# Substitutions in a nanobody against a DUF924 protein

The target is a DUF924 domain-containing protein from Woeseiaceae, and the sequence used may be just one domain of it. The site of interest combines helices and loops, including the end of the chain, and mixes charged side chains with nonpolar ones.

Target sequence: MNETTAADVLKFWFDDIEKVRWFKSDPDFDRELEERFGALLAAARNGELTDWCETASGYLALIIVLDQFSRNIFRGRADAFAADDQALQLTLDGIDKGIDEELTLEQRSFFYLPLRHAEDLVMQQLGLRKTRELNAAGYGSDKYALNHLQLIERFGRFPHRNRVLGRADTIEEAQYLADGSAGF

Starting nanobody (VHH): QVQLVESGGGLVQAGDSLRLSCAASGLTFSDYIMGWFRQAPGREREFVASILSSGSSFYGTDSVKGRFAISRDNAKNTMYLQMNSLKPEDTAVYYCAAKEYYGEGRSFVYWGQGTQVTVSS

Backbone model:
Amino acid sequence: MNETTAADVLKFWFDDIEKVRWFKSDPDFDRELEERFGALLAAARNGELTDWCETASGYLALIIVLDQFSRNIFRGRADAFAADDQALQLTLDGIDKGIDEELTLEQRSFFYLPLRHAEDLVMQQLGLRKTRELNAAGYGSDKYALNHLQLIERFGRFPHRNRVLGRADTIEEAQYLADGSAGF
Amino acid sequence: QVQLVESGGGLVQAGDSLRLSCAASGLTFSDYIMGWFRQAPGREREFVASILSSGSSFYGTDSVKGRFAISRDNAKNTMYLQMNSLKPEDTAVYYCAAKEYYGEGRSFVYWGQGTQVTVSS
Repeated sequence: MNETTAADVLKFWFDDIEKVRWFKSDPDFDRELEERFGALLAAARNGELTDWCETASGYLALIIVLDQFSRNIFRGRADAFAADDQALQLTLDGIDKGIDEELTLEQRSFFYLPLRHAEDLVMQQLGLRKTRELNAAGYGSDKYALNHLQLIERFGRFPHRNRVLGRADTIEEAQYLADGSAGF
Repeated sequence: QVQLVESGGGLVQAGDSLRLSCAASGLTFSDYIMGWFRQAPGREREFVASILSSGSSFYGTDSVKGRFAISRDNAKNTMYLQMNSLKPEDTAVYYCAAKEYYGEGRSFVYWGQGTQVTVSS
């Protein structure tokens, strides 16, 4: 039987689903993703899809599987973040090779998400710069990139990951997390 | 099916105490930050207090902090709000709310139907 291709992933993510689903917590969508793409994610994490990096589309599809599908399939568990370093390395290598410049502005926004997900100030600063390049070309805003950078500046890490990762909150992080008046 | 059910509201005199309860079902209670909000007629919903699964708590204003105490019993899937020295300005519908501890969003996503607290002077 035919295996899932990079084109299948991109069609699903950009064409088949409503874009509101990209960042929403939705248990039914999470189960759909696990049923359809769980084996693909396992293969990606095991390094079995490196031939996808031969095209810009395949490169992007692999980043989406590692970075985005992980977050749906393993929501609320440490495994949601386990492939973040792998996705980040693909993003950094792709930028160095100019792969991102072959993509649409919307596709690039996902290409750069691993930078925004990194608990690293230098990566956050690069992510903000790349986001602002998209903004100057007419796509999106820097709201979420700035918010993520500010958390790393303030705490050195993302406090909302602490419980899932087995990390004790600092007093300041607990106050941040408990604040019912704050939005993202 | 997540359900949050408040109880313990009622009509009291200024200076009295009330204890509100929120019973939660359909969720793993210890994975949620729990909160109390209130809404007086003609006013916007106001954050009152919240509590992490660890027991760490946060209060919305200084006037509430010294008089109200939030607590939770994870074994009973129940959150409480002890309200002391009640004032007429505390009159409101009080809502129980829940949000995932590890979500990137900061919004409370599950809400109860509310319980009326009326404080007469």

Numbering runs sequentially along each chain and follows no antibody scheme. All structures and effects on binding described here are computed, not measured in a laboratory. Each mutant is made from, and compared with, the best design so far, called the current lead. Every substitution is in the binder.

## S30Y and G103T

The starting nanobody has no reliable pose, so neither S30 in CDR1 nor G103 in CDR3 has a known partner. What happens when they become tyrosine and threonine?

The pair is predicted to be tolerated, performing about as well as the start, and is not kept. The extra bulk and hydroxyl groups leave the binder's placement uncertain.

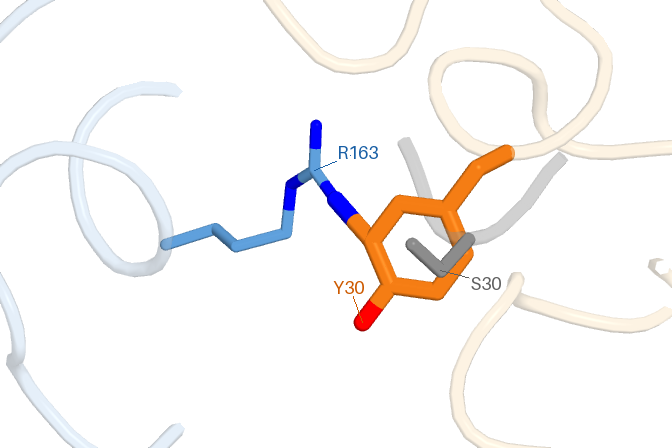
S30Y is shown near target R163, with the old side chain gray, the new one orange and target residues blue. Throughout, dashed lines are the polar contacts of just the one model drawn; the description keeps to bonds found in a majority of the models.

## I33V

I33, in CDR1, also has no assignable contacts. Does shortening it by one carbon matter?

This substitution is predicted to be damaging, and I33 stays. Valine offers less nonpolar surface, but without a trustworthy pose that explanation is a guess.

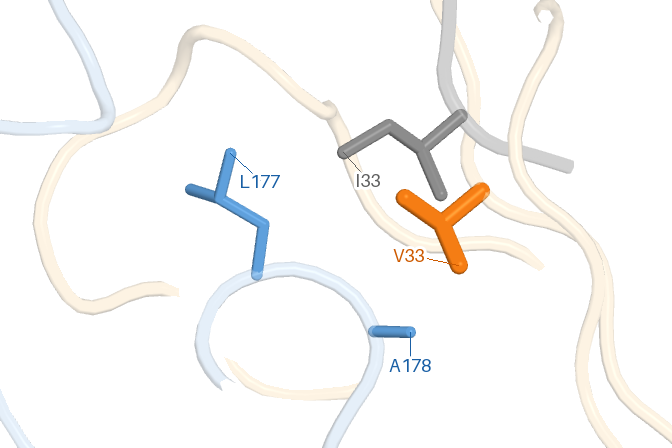
I33V is shown with target L177 and A178.

## F58Y, G103I and E104R

This mutant adds a hydroxyl to F58 in CDR2, puts a branched side chain on G103 and reverses the charge of E104 in CDR3. None has an established partner. How does the combination fare?

It is predicted to be damaging and is dropped. The pose remains unresolved, so contacts cannot say which substitution is responsible.

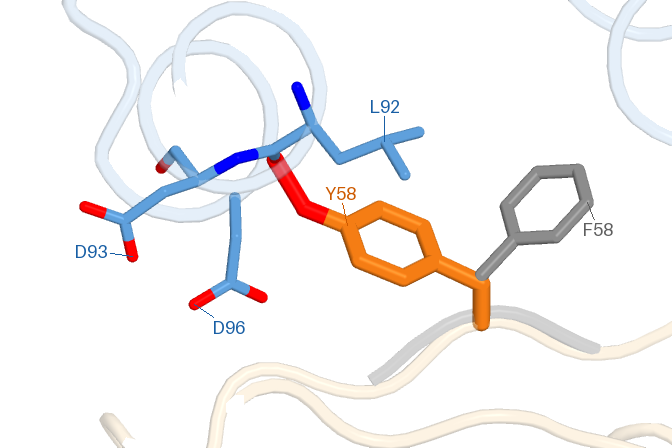
F58Y is shown with target L92, D93 and D96, with the earlier binder laid onto the mutant's pose.

## S50Y, S53T and Y102S

Two CDR2 serines grow while a CDR3 tyrosine shrinks, all at positions whose contacts are unknown. What comes of redistributing bulk this way?

The prediction is that the set is damaging, so the current lead stands. No dependable pose emerges, and the three effects cannot be separated.

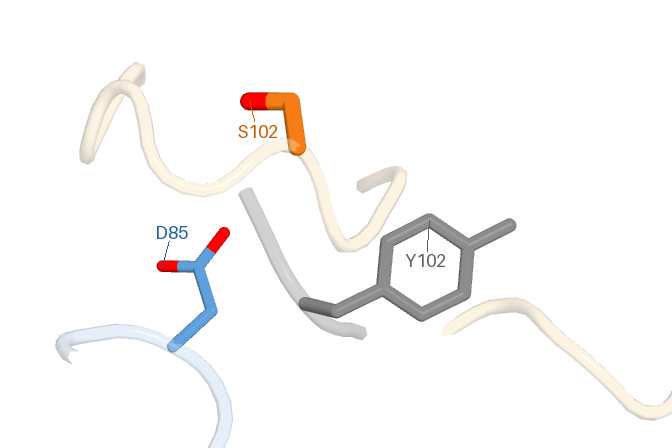
Y102S is shown near target D85, with the earlier binder laid onto the mutant's pose.

## F58Y

What does the added hydroxyl do by itself at F58, whose ring has no defined partner in the current lead?

Alone, F58Y is predicted to be tolerated, with no real gain, and it is not carried forward. The tyrosine does settle against target A178 and D179. This suggests that the earlier triple mutant's loss involved G103I or E104R.

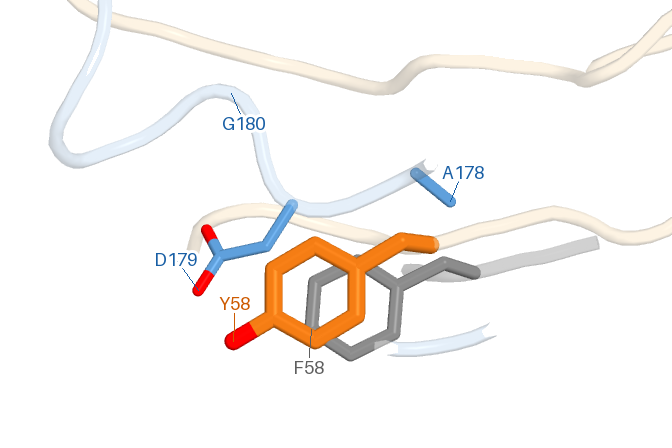
F58Y is shown with target A178, D179 and G180.

## Y102L

Y102 has no identifiable contacts in the current lead. Can leucine stand in for this CDR3 aromatic?

The exchange is predicted to be damaging and is set aside. Leucine lacks both ring and hydroxyl, but with neither design reliably placed, the cause is unclear.

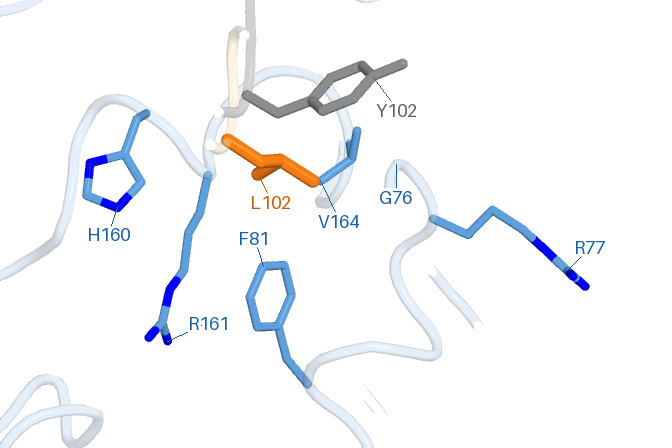
Y102L is shown with target residues including G76, F81, H160 and V164.

## S54D, R106E and S107A

Here CDR2 gains an aspartate, while CDR3 trades an arginine for glutamate and a serine for alanine. The old residues have no settled contacts. How does a more negative binder perform?

Together the substitutions are predicted to be damaging, and none is kept. The charge shift may contribute, though there is no credible interface against which to check it.

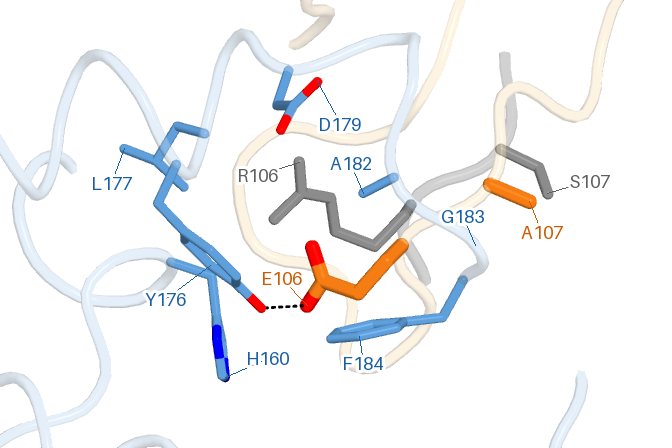
R106E and S107A are shown with target residues including Y176, D179, G183 and F184.

## Y101E and S107Q

Neither Y101 nor S107, both in CDR3, has a known partner. What follows when one becomes acidic and the other a longer amide?

The pair is predicted to be strongly advantageous, and this mutant becomes the current lead. The binder now has a well-defined pose. E101 lies against target R163, although it also comes close to the like charge of target D169. Q107 rests on G183 and F184 at the target's C terminus.

The two may help locate CDR3 by engaging separate parts of the site, with the positive R163 perhaps offsetting repulsion from D169. Neither substitution can be credited alone.

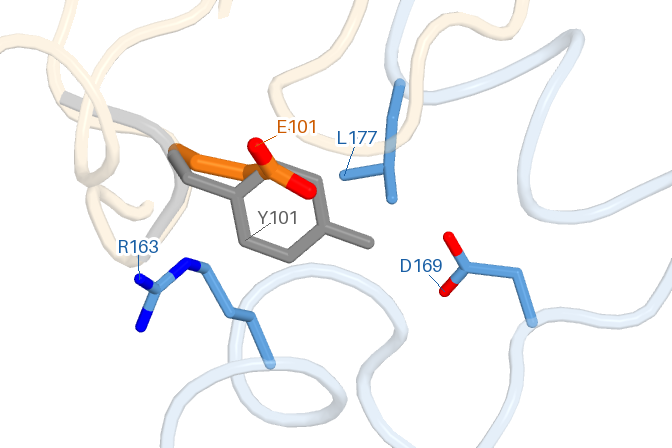
Y101E is shown with target R163, D169 and L177.

## Y102L, R106Y and Q107A

In the current lead, Y102 lies against target R75, G76 and V164, and Q107 against G183 and F184. R106 forms a salt bridge with target D179, hydrogen-bonds to the backbone of Y176 and contacts Y176 and A182. What if all three CDR3 residues change?

The mutant is discarded, as the change is predicted to be severely damaging. The defined pose disappears. Tyrosine cannot reproduce arginine's salt bridge and alanine has little reach, which are plausible causes, but Y102L was also unfavorable by itself in the starting design.

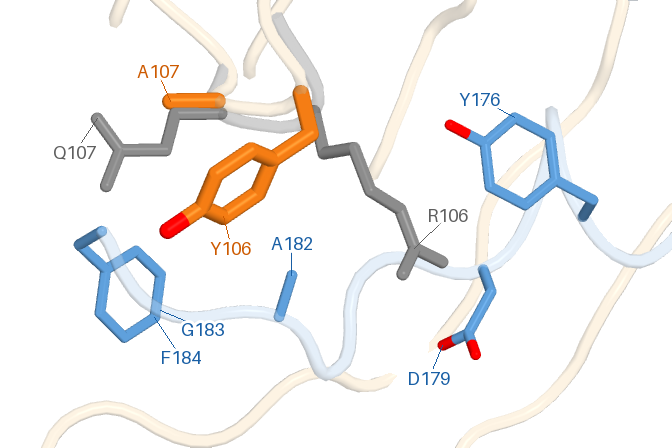
R106Y and Q107A are shown on the earlier design's pose with target Y176, D179, A182, G183 and F184.

## L52E, F58L and F108Y

In CDR2, L52 nestles against target A174, L177 and A178, and F58 covers A178 and D179. F108 in CDR3 only grazes target G180. How do a charge, a smaller hydrophobe and an added hydroxyl suit these places?

They are predicted to be highly damaging as a group and are not adopted. The binder loses its reliable placement. L52E is a reasonable suspect, since pressing a carboxylate against a nonpolar patch costs it water without supplying a partner, but this mutant does not isolate it.

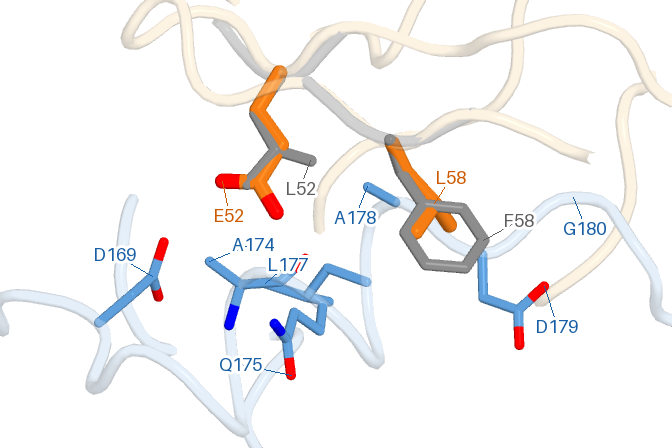
L52E and F58L are shown on the earlier design's pose with target residues including A174, L177, A178 and D179.

## F58E

With the ring of F58 resting on target A178 and D179, what does glutamate do in its place?

This single substitution is predicted to be very damaging, and the current lead is unchanged. No firm pose survives. The likely problem is a negative charge placed beside the target's acidic D179, where neutral phenylalanine meets no such repulsion.

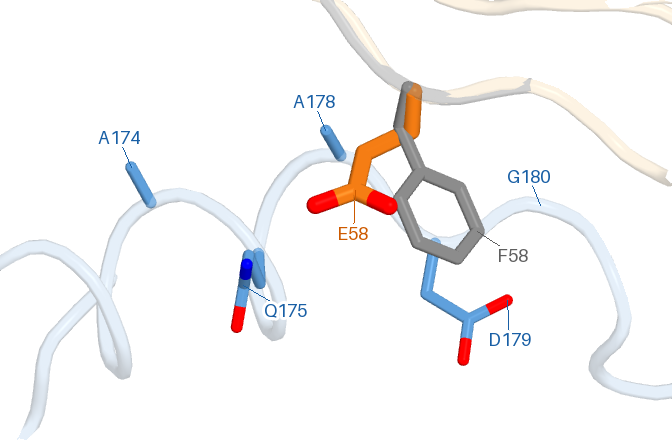
F58E is shown on the earlier design's pose with target residues including A178, D179 and G180.

## S50T, E101P and E104V

S50 in CDR2 hydrogen-bonds to the backbone of target A178. In CDR3, E101 contacts target R163 near D169, while E104 hydrogen-bonds to H148 and leans on H160. Can less polar residues take over?

Heavily damaging is the predicted verdict, and all three original residues remain. The pose becomes uncertain. Valine cannot make the side-chain hydrogen bond, proline removes a charge and restricts the loop, and threonine's methyl might crowd a close contact. Any of these could contribute.

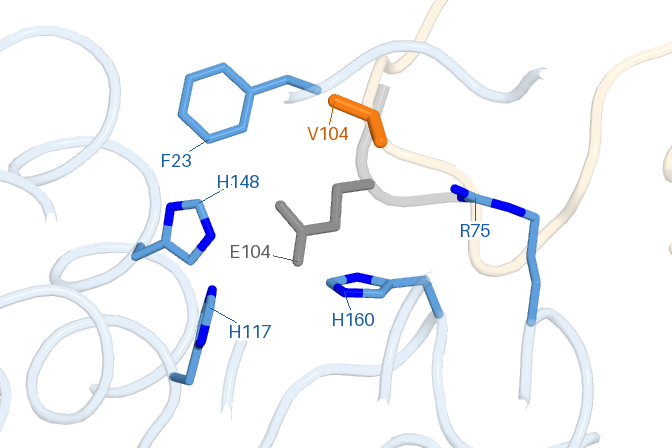
E104V is shown on the earlier design's pose with target residues including H117, H148 and H160.

## Y102S, G103S and V109D

Y102 contacts target R75, G76 and V164, G103 just brushes H160, and V109 has no persistent partner. What is the effect of two serines and an aspartate in CDR3?

The combination is predicted to be advantageous and gives the new current lead. S102 only skims target H160 and V164, S103 still brushes H160, and D109 makes no lasting contact.

The contacts do not explain the gain, though a change in the loop's preferred shape is possible. Y102S also appeared in an unfavorable set earlier, so the lesson is limited: the ring is dispensable in this setting.

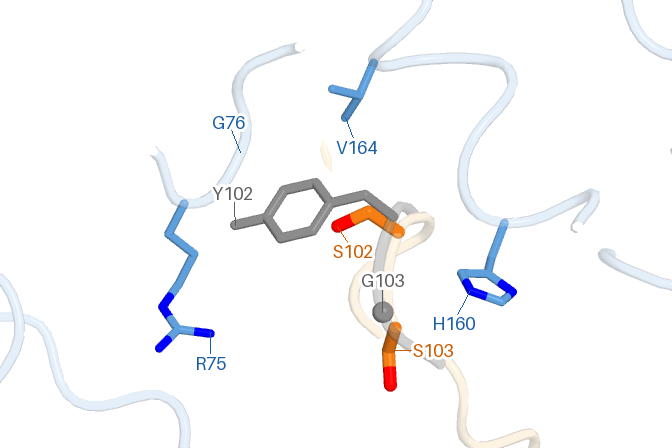
Y102S and G103S are shown with target R75, G76, H160 and V164.

## F58G

F58 still sits against target A178 and D179. What happens when its side chain is removed altogether?

Removal is predicted to be advantageous, and G58 joins the current lead. Glycine makes only a glancing contact with A178. It may let CDR2 fit more comfortably, through extra room or backbone freedom. Since tyrosine was tolerated in the starting design, bulk is not forbidden here, and glutamate's penalty more likely reflects its charge than the missing ring.

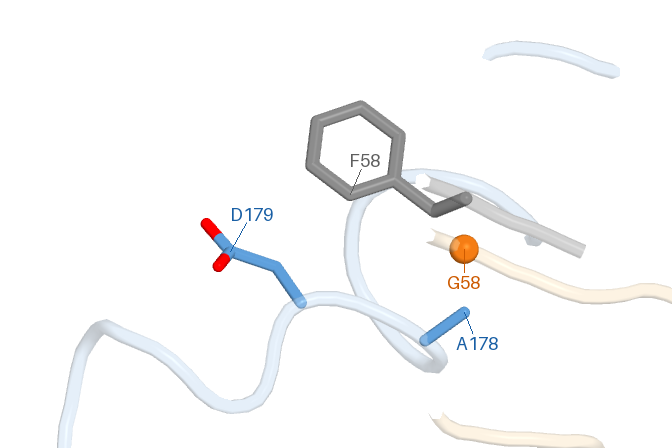
F58G is shown with target A178 and D179.

## E100L

E100 in CDR3 makes only marginal contact with target R75. How does leucine compare with an acid beside this arginine?

Leucine is predicted to be advantageous and is carried into the current lead. L100 packs against R75, and binder S102 now sits more fully against target V164. The glutamate formed no salt bridge, so probably little is lost with its charge, while leucine can use the hydrocarbon portion of the arginine side chain.

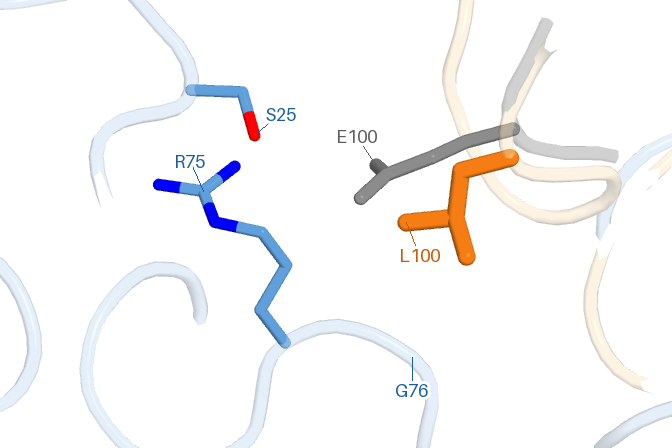
E100L is shown with target S25, R75 and G76.

## E104I

E104 hydrogen-bonds to target H148 and rests on H160. Does a nonpolar side chain suit this CDR3 position?

Isoleucine is predicted to be damaging, so E104 is retained. I104 touches more of the target, namely H148, L151, F158 and H160, but loses the hydrogen bond. The added packing apparently fails to replace that polar interaction. The unfavorable mutants containing E104R and E104V are consistent with this reading, although both carried other substitutions.

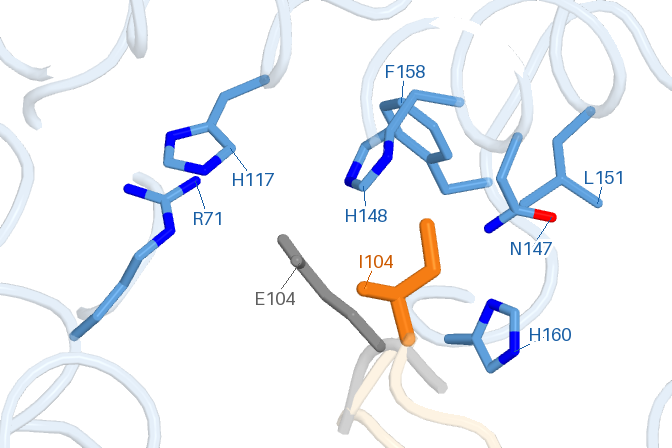
E104I is shown with target residues including H148, L151, F158 and H160.

## The resulting design and what the target favors

The best design overall carries F58G, E100L, Y101E, Y102S, G103S, S107Q and V109D. It is predicted to bind far better than the start, with a confidently modelled interface.

Final sequence: QVQLVESGGGLVQAGDSLRLSCAASGLTFSDYIMGWFRQAPGREREFVASILSSGSSGYGTDSVKGRFAISRDNAKNTMYLQMNSLKPEDTAVYYCAAKLESSEGRQFDYWGQGTQVTVSS

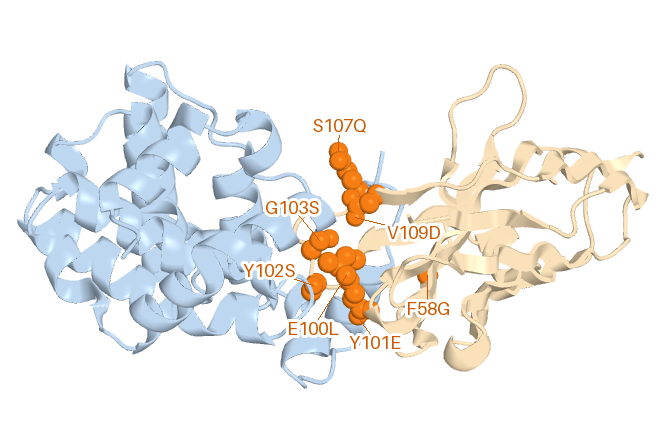
The whole final complex is shown with the target pale blue, the binder pale orange and side chains that differ from the start as orange spheres.

Along the target's last helix and tail, the predictions favor nonpolar packing with a few well-placed polar groups. Binder I33 meets L177, and L52 covers A174, L177 and A178. Framework F47 lies on G180 and S181, and F37 on F184. Binder S50 hydrogen-bonds to the A178 backbone, while R106 pairs with D179 and rests on Y176. These roles come mostly from the modelled structure, since few were probed singly.

Elsewhere, the predictions favor acidic binder residues near target R163, with D31 forming a salt bridge and E101 alongside. They also favor glutamate at binder position 104 for target H148, and leucine at 100 against R75. The small S102 suffices against V164. Q107 arrived with the largest gain, but is not among the final design's main contacts.

The clearest things to avoid are an acid at binder position 58, where glycine is preferred, and trading the hydrogen bond of E104 for nonpolar bulk. Shortening I33 and placing leucine at 102 are unfavorable in the starting design. Charging L52 or removing the charge of R106 also looks risky, though that evidence comes only from combined substitutions.